# Mutations in a minibinder against 2-iminobutanoate/2-iminopropanoate deaminase

Target deaminase: MTPKVKITTSERNERLCASSGSAWEATIGYSRAIRVKDAIFVTGTVGVEADGHYSPTLEGQTRRAFEIIFAALEALDGKAADVVRTRIFVTDIKKWKEVGAVHGELFGEIRPALTMVQVSGLIDADAQIEIEVDALIHDDLVNRMA

Starting binder, 75 residues: MDEITRELQGLDRDDLVRILRRAIGRMRDDPSWPKGRELSDEAFRAVAAFKADPGAPPAEVIAVFMRFNRDYKAQ

The two are predicted to dock like this:
């Protein structure tokens, strides 16, 4: 059994928080994701592999970014179906169809609100894409219990 | 009540864990129930123990959760 993405959880300021173990979380003060009540906010995520390198393809980086995002969602009791907003920042908007194809595969039935725009740069020069996600847990059974 | 318990018993393990944690988290975060943050620790621990033991039947974790839920509704 091969672990895919390692996410730990903790409580900070009375909020459930997810961490991917990056030293930068403490240094500049961010979480991989946070949950407040039914809302989950996943920080901007690049498609970095476990060894610190990036896929040479935009498709590969896109899939990896969502893999990390979904692991963070799951750690905070969310799932892909709870996603209501995706914001996608690319370095080359002319390649939007490659990103759109992956997004369509993952969210074809969910259909969250989508933004995709070009940015002049991402923190890591090898990153071609950064994705942030907002989710809102909505569950009929939970609503009837709480 | 029986209906909710029956629905919880019908969930697969991953869905049960997710649903219980969703509900516990919502009640914990309700500002109208200040004891919720203190009381939720036992409920979260019961879910974690269930998740960590693949052979554990769901009955005990559901019972712990339903007690927590009753405490919330009785406030």
């Amino acid at each position: 059994m091969t672990p895919k993405v390692k996410i730990t959880t903790s409580e900070r300021n009375e909020r459930l928080c997810a961490s991917s173990g990056s030293a930068w979380e403490a240094t500049i003060g961010y979480s991989r994701a946070i949950r407040v009540k039914d809302a989950i906010f996943v920080t901007g995520t690049v498609g970095v592999e476990a060894d610190g390198h990036y896929s040479p393809t935009l498709e590969g980086q896109t899939r990896r970014a969502f893999e990390i995002i979904f692991a963070a969602l799951e750690a905070l009791d969310g799932k892909a179906a709870d996603v209501v907003r995706t914001r996608i920042f690319v370095t080359d908007i002319k390649k939007w169809k490659e990103v759109g194809a992956v997004h369509g595969e993952l969210f074809g039935e969910i259909r969250p609100a989508l933004t995709m725009v070009q940015v002049s740069g991402l923190i890591d020069a090898d990153a071609q894409i950064e994705i942030e996600v907002d989710a809102l847990i909505h569950d009929d059974l939970v609503n009837r219990m709480a | 009540m029986d209906e909710i318990t029956r629905e919880l018993q019908g969930l697969d393990r991953d869905d049960l864990v997710r649903i219980l944690r969703r509900a516990i988290g919502r009640m914990r975060d309700d500002p109208s129930w200040p004891k919720g943050r203190e009381l939720s620790d036992e409920a979260f621990r019961a879910v974690a123990a269930f998740k960590a033991d693949p052979g554990a039947p769901p009955a005990e974790v559901i019972a712990v959760f339903m007690r927590f839920n009753r405490d919330y509704k009785a406030q």

The site includes the target's C-terminal helix and tail (L141 to A146), loops bearing K37, D38, D77 and D139, and a patch formed by E11, E14 and L16. Binder helices 1 and 4 meet the C-terminal segment, helix 2 spans the site, and helix 3 reaches E11 and E14.

All structures and changes in binding described here are computed, not measured. Each candidate is built on and compared with the parent, the best design up to that point.

## The C-terminal segment and the E11 patch

Mutating N to W at position 69, in helix 4, is predicted to be neutral for binding. N69 only grazes target M145 and A146, whereas W69 rests against M145 and hydrogen-bonds to its backbone. Losses elsewhere, including binder L8's contact with M145, may offset this gain. The parent is kept.

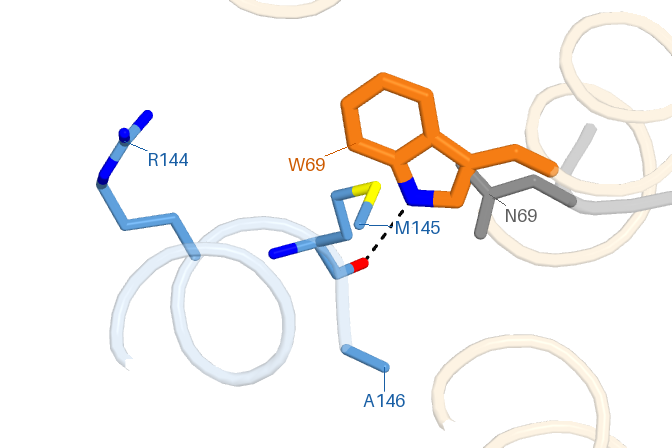
N to W at position 69 near target R144, M145 and A146, with the old side chain gray, the new one orange and target residues blue. Dashes in these pictures mark polar contacts in a single prediction; a bond that most other predictions lack is treated as absent in the text.

The candidate bearing R to K at position 28, in helix 2, performs like the parent in the model and is not adopted. Lysine gives up arginine's contact with target L16 but retains the salt bridge to target E11, suggesting that the charge matters more.

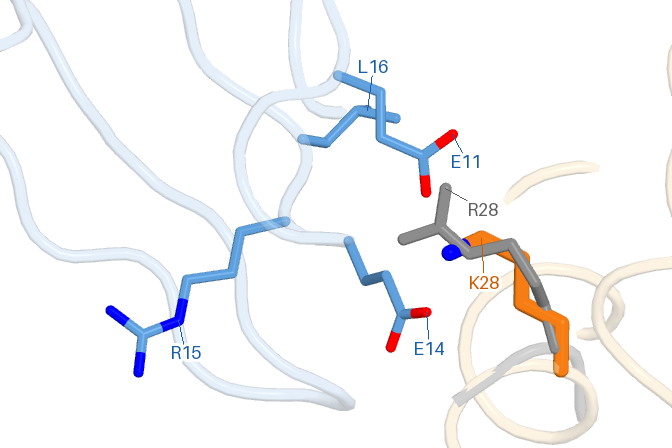
R to K at position 28, with target E11, E14 and L16.

With E to D at position 3, in helix 1, predicted binding is no different from the parent's. The shorter acid hardly reaches target R144 and loses the salt bridge, which therefore seems dispensable. E3 stays.

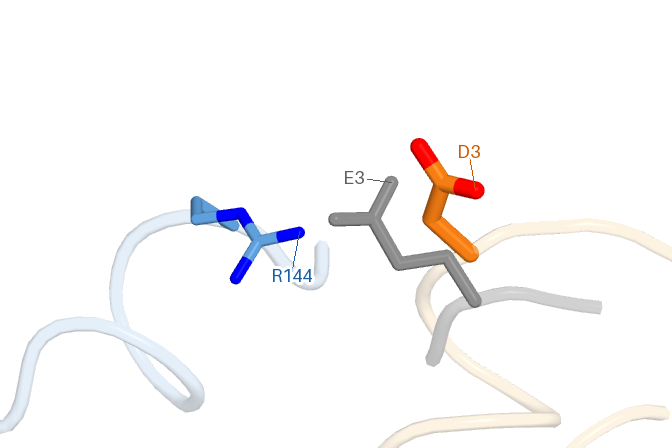
E to D at position 3, with target R144.

Combining F to Y at position 44 with F to I at position 65 likely strengthens engagement, and this candidate becomes the parent. Position 44, in helix 3, has no stable target contact either way. In helix 4, I65 largely gives up the phenylalanine's contact with target M145, while binder A23 now meets M145 and binder N69 hydrogen-bonds to its backbone. A better fit around the methionine is plausible, but neither mutation can be credited alone.

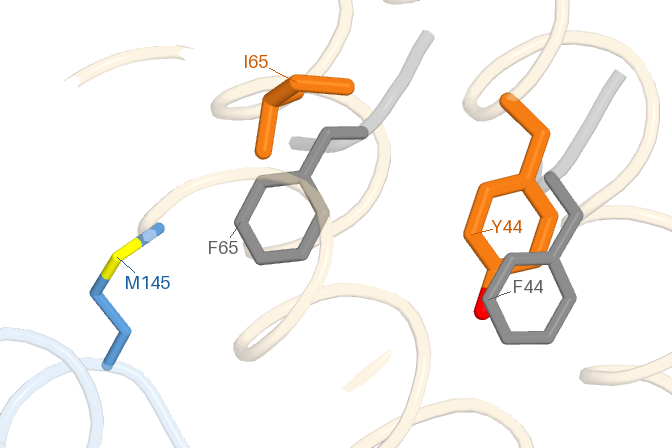
F to I at position 65 and F to Y at position 44, with target M145.

## Helix 2 and the loops facing it

Changing M to L at position 27 rates as neutral for predicted binding. Methionine lies against target A146, while the branched leucine makes no lasting target contact. That contact appears to contribute little, and the parent is unchanged.

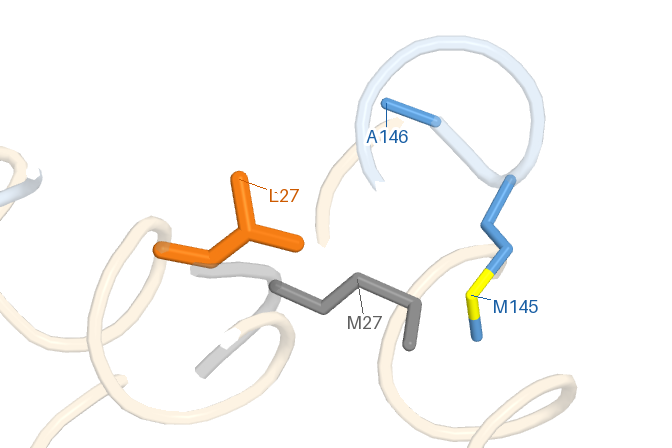
M to L at position 27, with target M145 and A146.

The binder carrying R to H at position 28 is predicted to underperform the parent and is dropped. Histidine touches target E11 and L16 but forms no salt bridge. Being shorter and mostly uncharged, it probably cannot pair with E11 as arginine and lysine do.

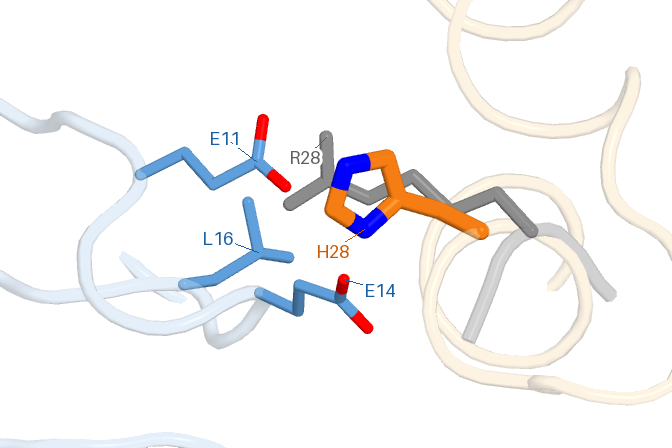
R to H at position 28, with target E11, E14 and L16 and the old binder laid onto the new pose.

The variant with R to Q at position 18 is a stronger predicted binder and becomes the parent. R18 contacts target D77 and K79, placing its positive charge near the lysine's. Neutral glutamine only brushes K79, so relief of that repulsion is a likely explanation. Binder R22 also regains a backbone hydrogen bond to target R35.

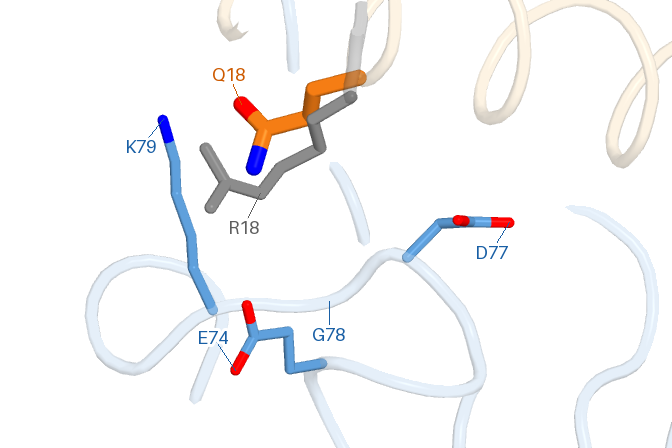
R to Q at position 18, with target D77, G78 and K79.

## Helices 4 and 1 around M145

With N to Y at position 69, engagement likely weakens, so N69 stays. Tyrosine leans on target M145 but lacks the asparagine's hydrogen bond to its backbone, and binder K73 loses its bond to that backbone too. Tryptophan, tolerated in an earlier parent, did form such a bond, which points to hydrogen bonding rather than size as the difference.

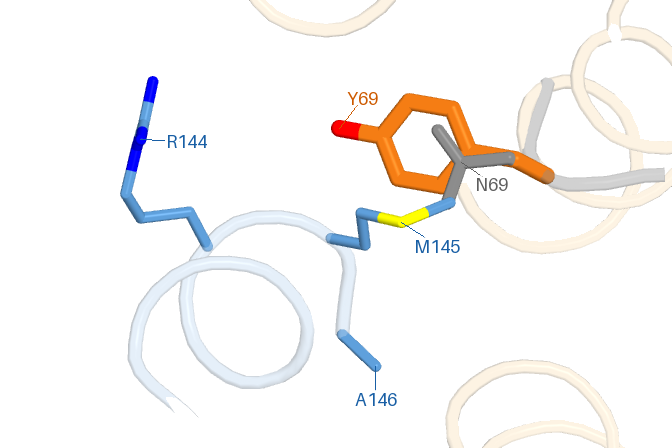
N to Y at position 69, with target R144, M145 and A146.

Pairing L to Y at position 8 with K to I at position 73 is a major setback for predicted binding, and both are discarded. In the parent, L8 contacts target L141 and M145, and K73 hydrogen-bonds to the M145 backbone. The candidate cannot be placed reliably on the target, so its contacts are unknown. Tyrosine may crowd the site and isoleucine has no side-chain donor, but their effects cannot be separated.

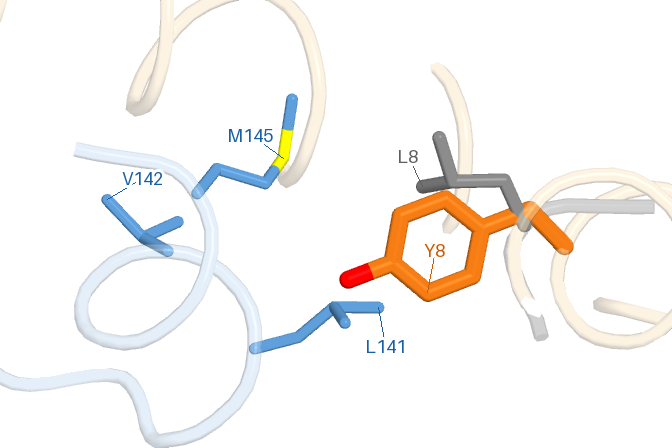
L to Y at position 8, with target L141, V142 and M145 and the variant laid onto the earlier design's pose.

## The K37 loop and the E11 and E14 patch

The binder bearing D to A at position 29, in helix 2, falls short of the parent in predicted binding and is set aside. Aspartate touches target V36 and K37 and hydrogen-bonds to the K37 backbone. Alanine retains only the contact with K37, suggesting that this loop is better held by a polar side chain.

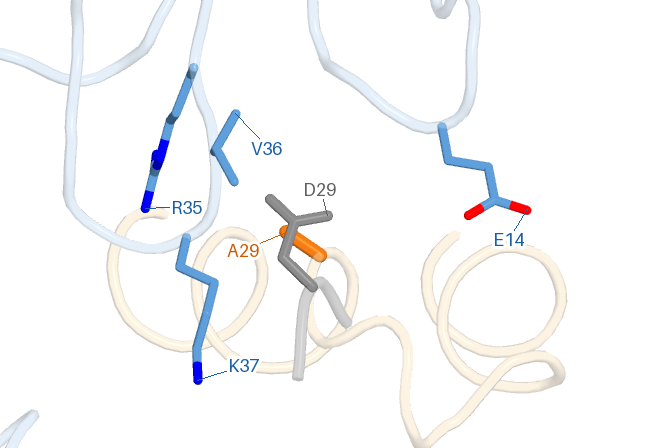
D to A at position 29, with target V36 and K37.

The variant with R to A at position 37, in helix 3, is a much weaker predicted binder. Binder R37 lies along target E14 and forms a salt bridge with it, whereas alanine merely skims target E11. The long, positive side chain probably anchors helix 3 to this acidic patch, and it is retained.

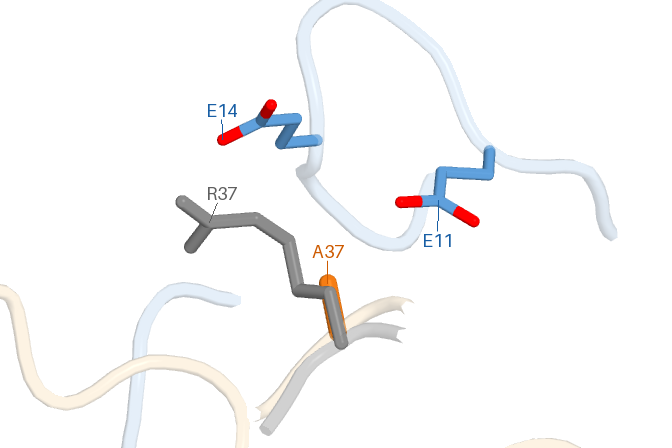
R to A at binder position 37, with target E11 and E14.

Engagement likely declines with R to Y at position 28, and the parent stands. Tyrosine contacts target E11 and L16 and hydrogen-bonds to E11. As with histidine, occupying the space does not seem to replace the salt bridge.

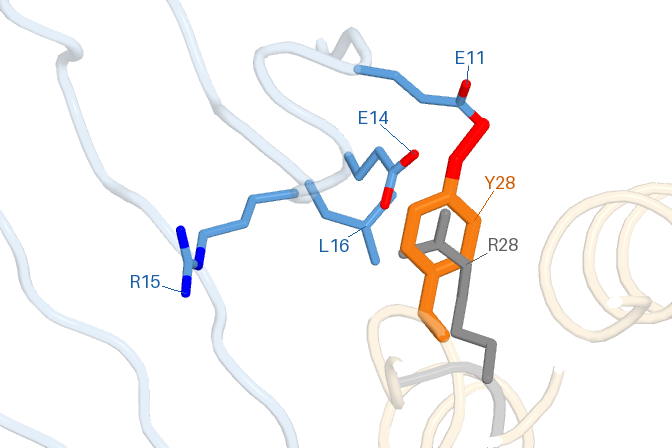
R to Y at position 28, with target E11, E14 and L16.

## The face of the C-terminal helix

Together, A to S at position 23 and M to L at position 27 are predicted to be neutral, and neither is carried forward. Serine keeps the alanine's contact with target M145 but not with V142, and leucine again leaves target A146. Since L27 alone was neutral in an earlier parent, a small polar residue seems acceptable at position 23.

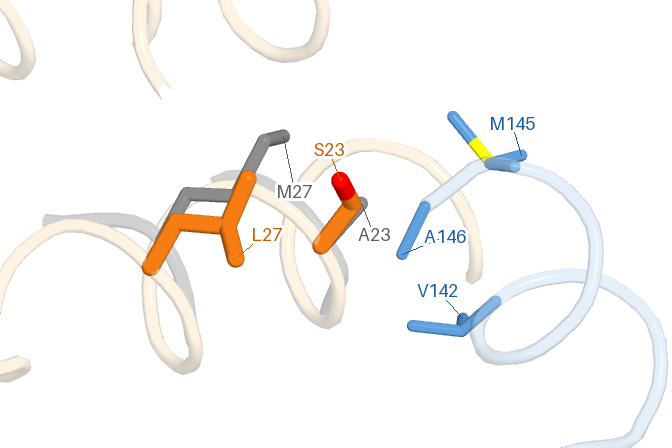
A to S at position 23 and M to L at position 27, with target V142, M145 and A146.

The candidate bearing I to T at position 4, in helix 1, underperforms the parent in the model and is rejected. Isoleucine sits against target R144 and M145, while threonine makes only glancing contact with these and L141. The smaller, more polar residue probably covers this nonpolar surface less well.

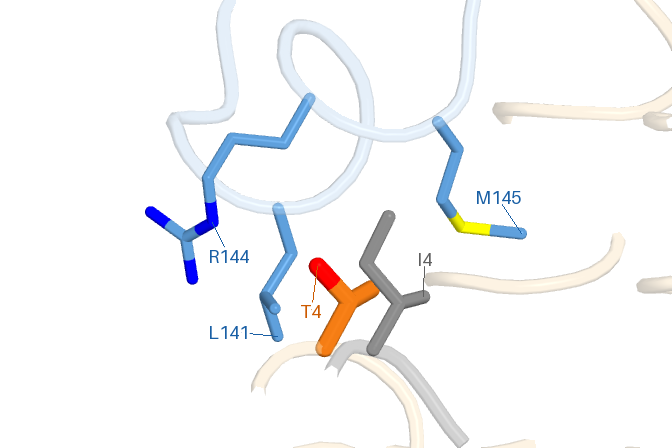
I to T at position 4, with target L141, R144 and M145.

The variant with Y to F at position 72, in helix 4, matches the parent in predicted binding. Removing the hydroxyl loosens the contact with target A146, while binder D30 gains a salt bridge to target K37. The hydroxyl appears inessential, but Y72 remains.

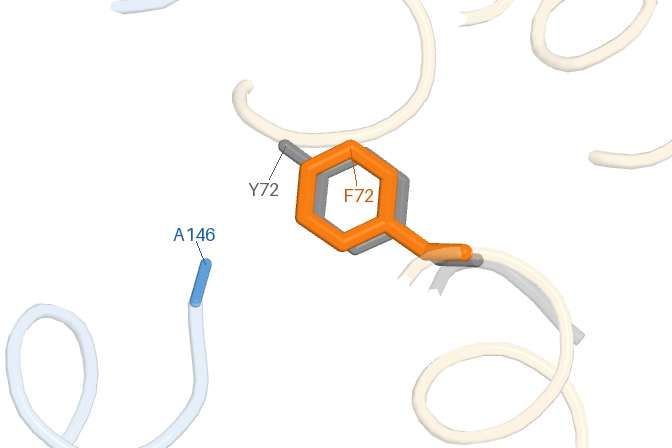
Y to F at position 72, with target A146.

## Helix 2 from E11 to D38

With R to Q at position 28, engagement likely falls sharply, so arginine stays. Glutamine holds neither target E11 nor L16, and binder R37 also loses its salt bridge to target E14. Only positively charged residues preserve predicted binding at position 28. Histidine and tyrosine at least touch the patch, which may explain their smaller penalties.

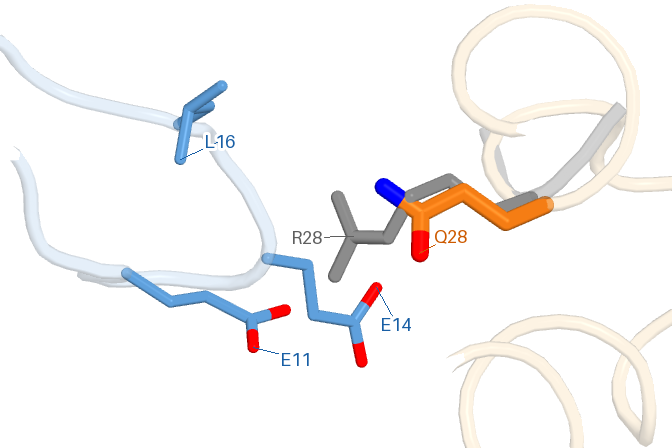
R to Q at position 28, with target E11, E14 and L16.

Mutating R to V at position 26 is a gain for predicted binding, and the candidate becomes the parent. Arginine forms a salt bridge with target D38, hydrogen-bonds to N143, and touches K37, V142 and A146. Valine keeps only close contact with D38, V142 and A146, while binder K73 shifts its hydrogen bond from the backbone of target M145 to that of R144. A compact nonpolar group may suit V142 and A146, but the contacts alone do not explain the gain.

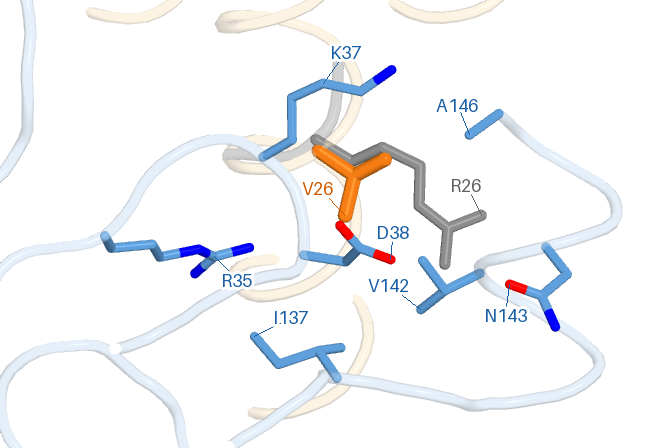
R to V at position 26, with target K37, D38, V142, N143 and A146.

## The final design

The best design carries R to Q at position 18, R to V at position 26, F to Y at position 44 and F to I at position 65. It is predicted to bind far better than the start, with a confidently modelled interface.

Final binder: MDEITRELQGLDRDDLVQILRRAIGVMRDDPSWPKGRELSDEAYRAVAAFKADPGAPPAEVIAVIMRFNRDYKAQ

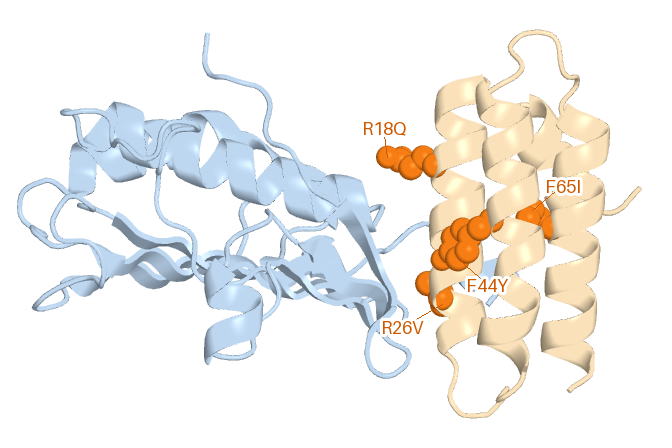
The final complex, with the target pale blue, the binder pale orange and side chains that differ from the start as orange spheres.

## What the target wants from a binder

The predictions favor long, positive side chains at binder positions 28 and 37, facing target E11 and E14. Arginine or lysine serves at 28, and the uncharged replacements tried at these positions are best avoided. Positive charge is not favored everywhere: glutamine is preferred at position 18, where it hydrogen-bonds to target K79 in the final model, and valine at position 26, beside target V142 and A146.

Around target M145, the models favor nonpolar bulk such as isoleucine at position 4, and a residue at 69 that can hydrogen-bond to the backbone, as asparagine does and tyrosine does not. Aspartate is preferred to alanine at position 29, against the target's K37 loop. Y44 with I65 is favored as a pair, and Y8 with I73 is strongly disfavored as a pair.

Binder positions 3, 23, 27 and 72 tolerate the conservative changes tried. Binder I19, R21 and R22 also contribute contacts, I19 with target L141 and V142 and the arginines with the acidic surface of target D77, D82 and D139, but their importance is untested.